The starting design is a 92-residue minibinder that lays its first strand, the following loop and its first helix against the target, the Bacteroidota UPF0301 protein IPH58_10320.

Target sequence: MIDPASGRLLIANPHLDDPNFLRTVVFLCEHNLNGTFGFVLNRKLDYAIGEFVPELSDFELPVFEGGPVGLNTLHFLHQYPKQIPGGKEVTNGVYWGGDFEEMVKVINSRTIDNSKIRFFLGYSGWDQGQLDMEMDEKTWIVSFALKEFIFHHDEKELWKDVLKNMGGEYELILNAPIDPQLN

Starting design: MKIVTLKIDLASGAYQISDEITMKVLAKDSDRSYRYGADRVRLIFRLASLDQIDRALSIGRRTLEKVKEPNAIIDVNVYYEGRLVAREELVK

Predicted complex (target, then binder):
């Protein structure tokens, strides 16, 4: 199993009982000596982007719950660094944040593929050493992050699709009996 | 005792949504936490200035009003520059 790193996925082990991370897939934006930060990819909220950004009310773009930290803050991942400057490249071609006003303008111009932008309310954070302890406890499976998983078309299938893509022993997790507390 | 912590950042530097929507989100997350076995929810506020203390406490109290769990306990902790400047235990 590979180590956690910026641009990689954390995939919840089915035995995880933290209600904030049950069967979740987290995309790590930063992983360094000071701590770790990322977004849950597969927990869609019942809000479209217009609830938070009125200038985007004409668009039915979903907002995802990124984690329990900063629940009053809105973030975005995208694949348009030329049109939306000021973001941080996390992995090849995937950027976190950037100029918010330029992002709004670009979406309204209708010149981009909106499936290549994703919005998050809040984020997931680990203090220094916290993720290492959770890895020692087998809380997470780590995978490389493909763009199709980061911007996945079906959040309900993401956890399964990533494990299936990894194959081998990870695909066996999908075929094991479901914990009665989880079904 | 299982405590689920939710954090609210009133500090500058990020796009912030309205307080009303924040309370709805916090209440939904709190109810989810109780469904999965939490004994209490802790709301941690980080302030940009001390004049936001009443705003933080108001968000906490109004969140509890929106929580559906009949036995909810919400522990509000308010920080400014890393120091605890207010705390309030709210019971349904």
């Amino acid at each position: 199993m590979i180590d956690p790193a910026s641009g990689r996925l954390l995939i919840a082990n089915p035995h995880l009982d933290d209600p904030n991370f049950l069967r979740t897939v987290v995309f790590l934006c930063e992983h360094n000596l000071n701590g770790t930060f990322g977004f849950v990819l597969n927990r869609k909220l019942d809000y479209a982007i217009g609830e938070f950004v009125p200038e985007l009310s004409d668009f039915e773009l979903p907002v995802f719950e990124g984690g329990p930290v900063g629940l009053n803050t809105l973030h975005f991942l995208h694949q348009y660094p030329k049109q939306i400057p000021g973001g941080k490249e996390v992995t090849n071609g995937v950027y976190w944040g950037g100029d918010f006003e330029e992002m709004v303008k670009v979406i309204n111009s209708r010149t981009i593929d909106n499936s290549k932008i994703r919005f998050f309310l809040g984020y997931s954070g680990w203090d220094q050493g916290q993720l290492d302890m959770e890895m020692d406890e087998k809380t997470w499976i780590v995978s490389f992050a493909l763009k199709e998983f980061i911007f996945h078309h079906d959040e309900k299938e993401l956890w399964k699709d990533v494990l299936k893509n990894m194959g081998g022993e990870y695909e066996l997790i999908l075929n094991a009996p479901i914990d009665p507390q989880l079904n | 005792m299982k405590i689920v912590t939710l954090k609210i950042d009133l500090a500058s530097g990020a796009y912030q949504i309205s307080d009303e929507i924040t309370m709805k989100v916090l209440a939904k997350d709190s109810d989810r936490s109780y469904r999965y076995g939490a004994d209490r929810v802790r709301l941690i506020f980080r302030l940009a200035s001390l004049d936001q203390i009443d705003r933080a406490l108001s968000i906490g109290r109004r969140t509890l009003e929106k929580v559906k769990e009949p036995n909810a306990i919400i522990d509000v902790n308010v920080y400014y520059e890393g120091r605890l400047v207010a705390r309030e235990e709210l019971v349904k």

The binder's Lys7, Asp9, Tyr15 and Ile17 form backbone hydrogen bonds along the target's Pro68–Leu74 stretch. Its helix rests Ile21, Val25 and Leu26 against target Phe52, Leu121 and Leu71, respectively, and brings charged residues near target Arg43, Asp46 and Glu65. All structures and binding effects here are predictions from computer-generated interfaces, not measurements.

## Candidate 1: A14Y

A14Y comes out far behind the starting design in the prediction. The binder's Ala14, in the loop, sits against target Thr73. With tyrosine, the model finds no reliable placement for the binder. A large ring may not fit so near the paired backbones.

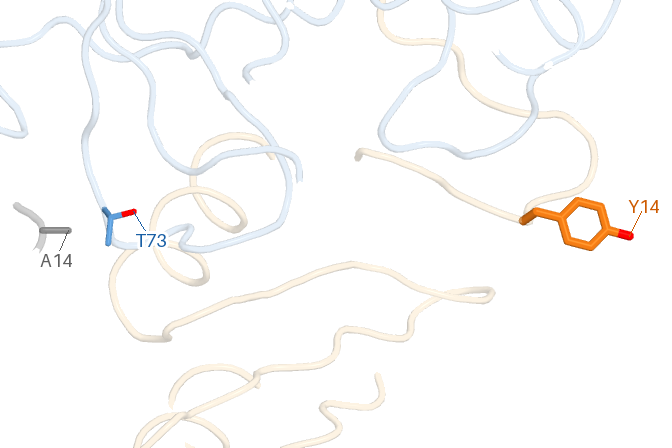
A14Y near target Thr73, overlaid on the earlier pose, with the old side chain gray, the new one orange and target residues blue. In every panel, a dashed line is a polar contact in that particular model; only those that persist from model to model count as bonds in the text.

## Candidate 2: L10M

L10M is strongly disfavored by the calculation. The binder's loop residue Leu10 only grazes target Asn72, yet methionine leaves the binding arrangement uncertain. So small a contact does not explain the loss.

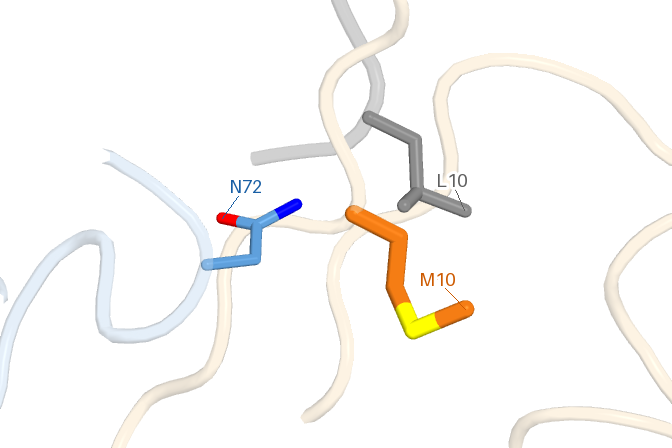
L10M beside target Asn72.

## Candidate 3: T22L

With T22L, the binder is much less likely to bind, by the model. Its helix residue Thr22 lies against target Asn72, and the leucine version has no dependable pose. A larger, wholly nonpolar side chain may crowd this asparagine, around which several binder residues gather.

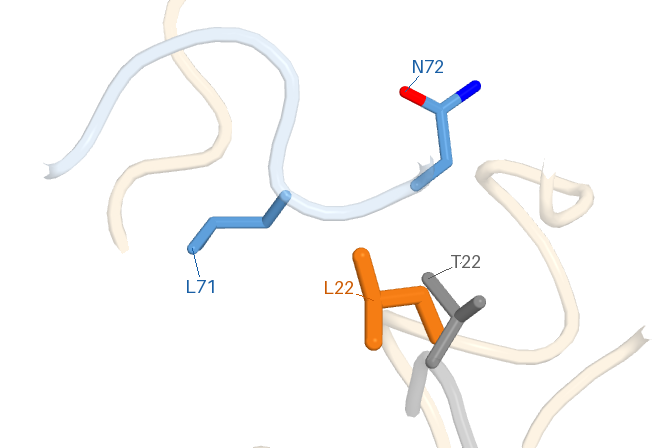
T22L with target Leu71 and Asn72.

## Candidate 4: K28P

K28P is expected to reduce affinity sharply. Lys28, in the binder's helix, forms a salt bridge with target Asp46; with proline, the complex cannot be modelled convincingly. Proline both removes the charge and tends to break helices, and either could matter.

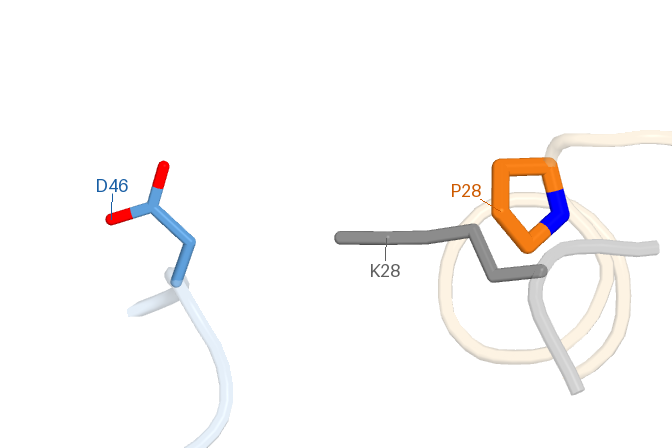
K28P near target Asp46.

## Candidate 5: D29E

D29E falls well behind in the prediction. The binder's helix residue Asp29 sits close to target Glu65, another negative charge. Glutamate keeps that charge on a longer arm, possibly worsening the repulsion, though the resulting pose is too uncertain to check.

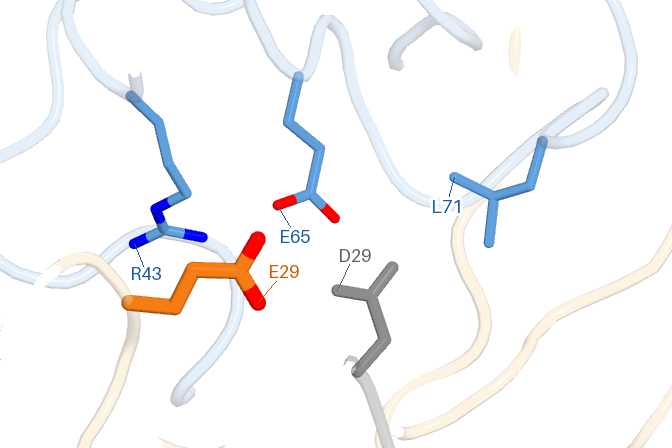
D29E overlaid on the earlier pose, with target Arg43, Glu65 and Leu71.

## Candidate 6: L6F

L6F is heavily disfavored by the calculation. Leu6, on the binder's first strand, nestles against target Pro68 and Leu71. Phenylalanine is also hydrophobic, but no trustworthy pose emerges, and the contacts do not reveal why.

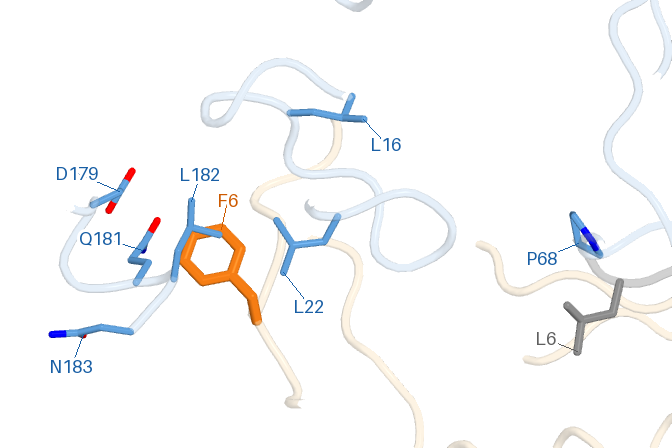
L6F overlaid on the earlier pose, with target residues including Leu16, Leu22 and Pro68.

## Candidate 7: V4H

V4H makes the binder far less likely to bind, by the model. Its Val4 only brushes target Asn20, and histidine leaves the placement unresolved. Valine suits strands, so the cost may lie within the binder's own first strand.

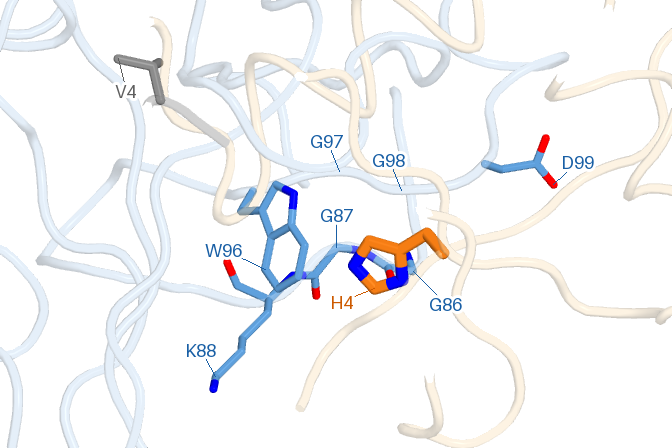
V4H overlaid on the earlier pose, with target residues including Lys88, Trp96 and Asp99.

## Candidate 8: I21Y

For I21Y, a large drop in affinity is expected. The binder's helix residue Ile21 leans on target Phe52, whereas the tyrosine version cannot be positioned reliably. Its rigid ring and polar hydroxyl may be hard to accommodate here.

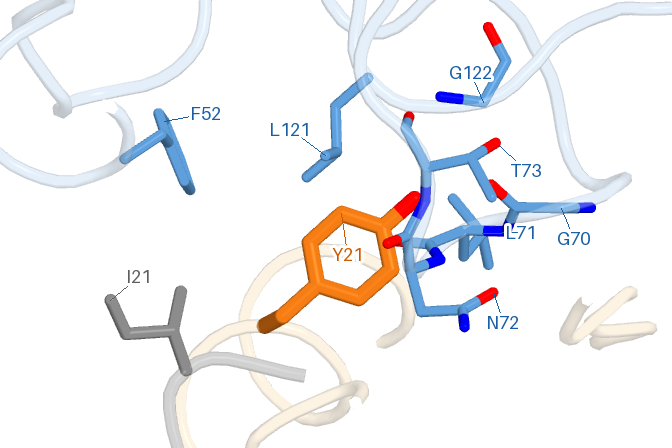
I21Y overlaid on the earlier pose, with target residues including Phe52, Asn72 and Leu121.

## Candidate 9: T5W

T5W trails the starting design by a wide predicted margin. Thr5, on the binder's first strand, makes only glancing contact with target Pro68. Tryptophan yields no credible pose, perhaps because its bulk obstructs the adjacent backbone pairing.

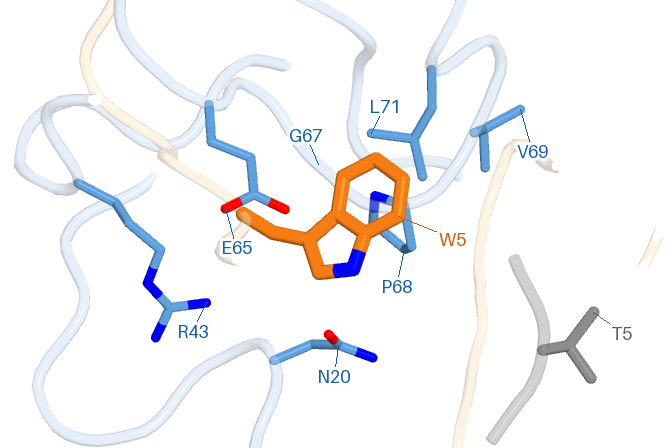
T5W overlaid on the earlier pose, with target residues including Asn20, Pro68 and Val69.

## Candidate 10: D9P

The calculation weighs D9P and disfavors it strongly. The binder's strand residue Asp9 hydrogen-bonds through its backbone to target Asn72. Proline keeps such a bond and adds contact with target Gly70, but the binder shifts and its Lys7 loses a backbone bond to target Leu71. Proline's constrained backbone probably distorts the pairing.

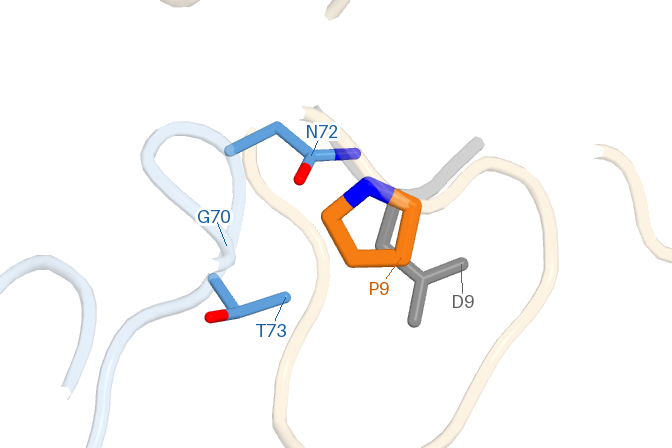
D9P with target Gly70, Asn72 and Thr73.

## Candidate 11: I21M

I21M comes out ahead of the starting design in the prediction. Where the binder's Ile21 meets target Phe52, methionine reaches both Phe52 and Tyr47. Its flexible, nonpolar chain can plausibly bend between the two rings in a way tyrosine cannot. This replacement is carried forward in the best design so far.

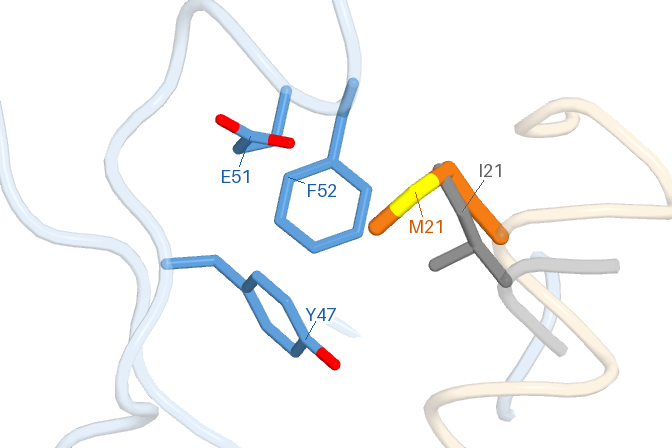
I21M with target Tyr47, Glu51 and Phe52.

## Candidate 12: V25T

V25T is expected to reduce affinity greatly relative to the best design so far. The binder's helix residue Val25 presses against target Phe52 and Leu121, while threonine only skims Tyr47, Leu71 and Leu121. Binder Tyr15 also loses contact with target Val53, and the Lys28 salt bridge to target Asp46 disappears. Since the two side chains are similar in size, the likely problem is a hydroxyl in a hydrophobic patch.

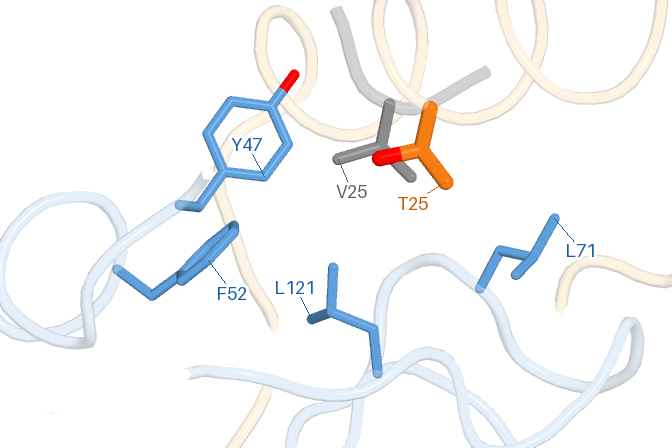
V25T with target Tyr47, Phe52, Leu71 and Leu121.

## Candidate 13: D29L

With D29L, the binder is more likely to bind, by the model. In the best design so far, its Asp29 forms a salt bridge with target Arg43 but remains near Glu65. Leucine gives up the bridge and settles against target Glu65 and Leu71. Elsewhere, binder Leu6 gains contact with target Pro68, Tyr15 hydrogen-bonds to the target's Phe52 backbone, and Gln16 to target Asn72.

Shedding the repulsion and adding nonpolar contact apparently outweigh the lost bridge, consistent with glutamate's poor showing here. D29L joins I21M in the best design so far.

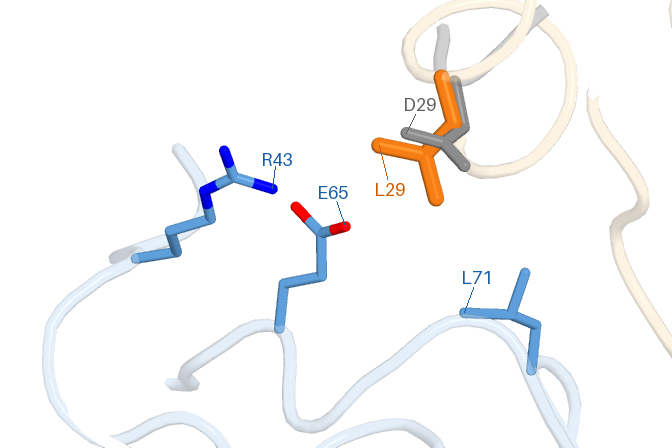
D29L with target Arg43, Glu65 and Leu71.

## Candidate 14: K24N

K24N draws about level with the best design so far in the prediction. At this position on the binder's helix, both lysine and asparagine just brush target Tyr47, suggesting the charge matters little. Binder Thr5 gains a backbone hydrogen bond to target Asn20, while Leu6 loses contact with target Pro68. Lys24 stays.

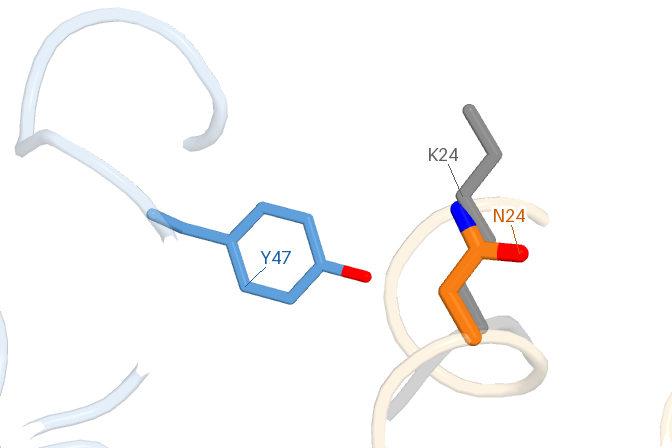
K24N beside target Tyr47.

## Candidate 15: V25I

V25I is neither favored nor disfavored by the calculation. The binder's Val25 now contacts target Tyr47, Phe52 and Leu121. Isoleucine keeps these and adds Leu45, though binder Leu6 parts from target Pro68. Alongside the threonine result, this suggests that nonpolar character matters more than extra size. Val25 is retained.

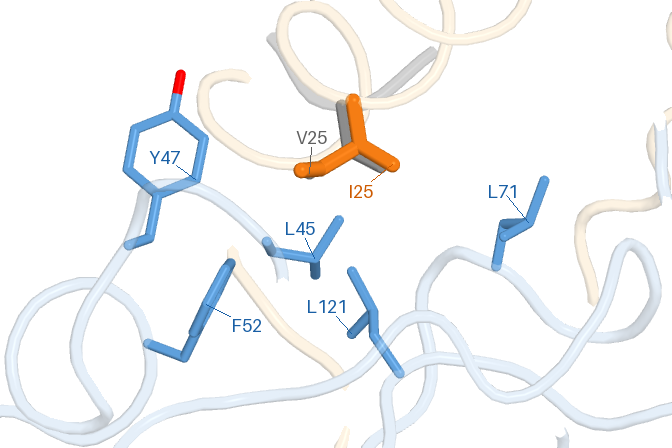
V25I with target Leu45, Tyr47, Phe52, Leu71 and Leu121.

## Candidate 16: Q16V

Q16V is expected to leave affinity about the same. The binder's loop residue Gln16 hydrogen-bonds to target Asn72, which valine scarcely reaches. Binder Thr5 and Tyr36 gain hydrogen bonds to target Asn20 and Gln181, respectively, while Lys2 and Leu6 lose contact with target Pro19 and Pro68. The glutamine's bond seems dispensable, or is offset by these shifts. The replacement is not kept.

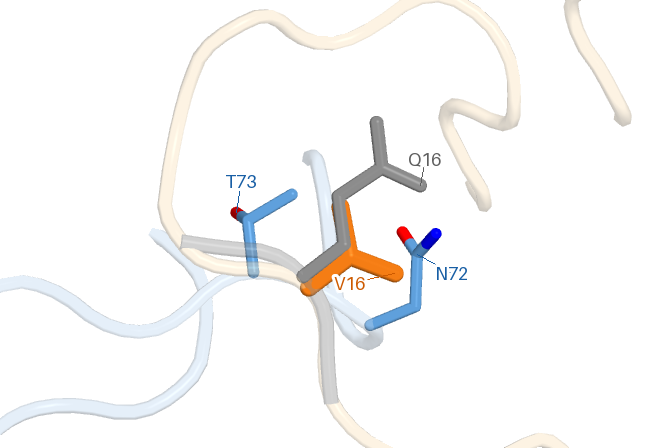
Q16V with target Asn72 and Thr73.

## Candidate 17: L6F

L6F, now added to I21M and D29L, is about as likely to bind as the best design so far, by the model. Phenylalanine on the binder's strand meets target Pro68 and Leu71 just as leucine does. The ring can therefore fit, and its earlier cost may reflect a starting interface that is more easily unsettled. Leu6 remains.

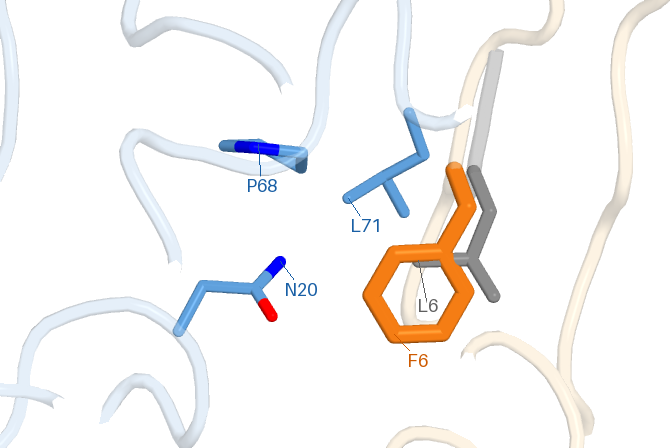
L6F with target Asn20, Pro68 and Leu71.

## What the target asks of a binder

The best design overall carries I21M and D29L. It comes out far ahead of the start in the prediction, and its interface is modelled with confidence.

Final design: MKIVTLKIDLASGAYQISDEMTMKVLAKLSDRSYRYGADRVRLIFRLASLDQIDRALSIGRRTLEKVKEPNAIIDVNVYYEGRLVAREELVK

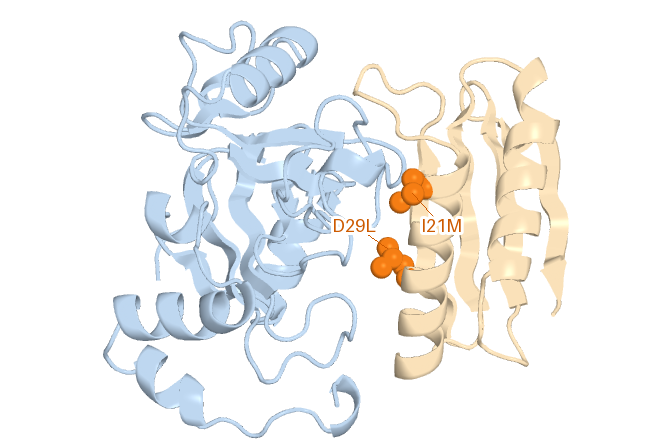
The whole final complex, with the target pale blue, the binder pale orange and the replaced side chains as orange spheres.

The predictions favor undisturbed backbone pairing between binder Lys7, Asp9, Tyr15 and Ile17 and the target's Pro68–Leu74 stretch. Beside it, the binder's helix should present nonpolar side chains: flexible methionine at 21 for target Tyr47 and Phe52, valine or isoleucine at 25 for those rings and Leu121, and leucine at 29 for Glu65 and Leu71. Salt bridges from binder Lys28 to target Asp46 and from binder Arg32 to target Glu65 flank this patch, though their individual worth is untested.

Binder positions 6, 16 and 24 tolerate the alternatives tried once Met21 and Leu29 are present. The predictions argue against a polar residue at 25 and a negative charge at 29. They also disfavor proline at 9 or 28, large rings at 5, 14 or 21, histidine at 4, methionine at 10 and leucine at 22, although these were tested only on the starting design.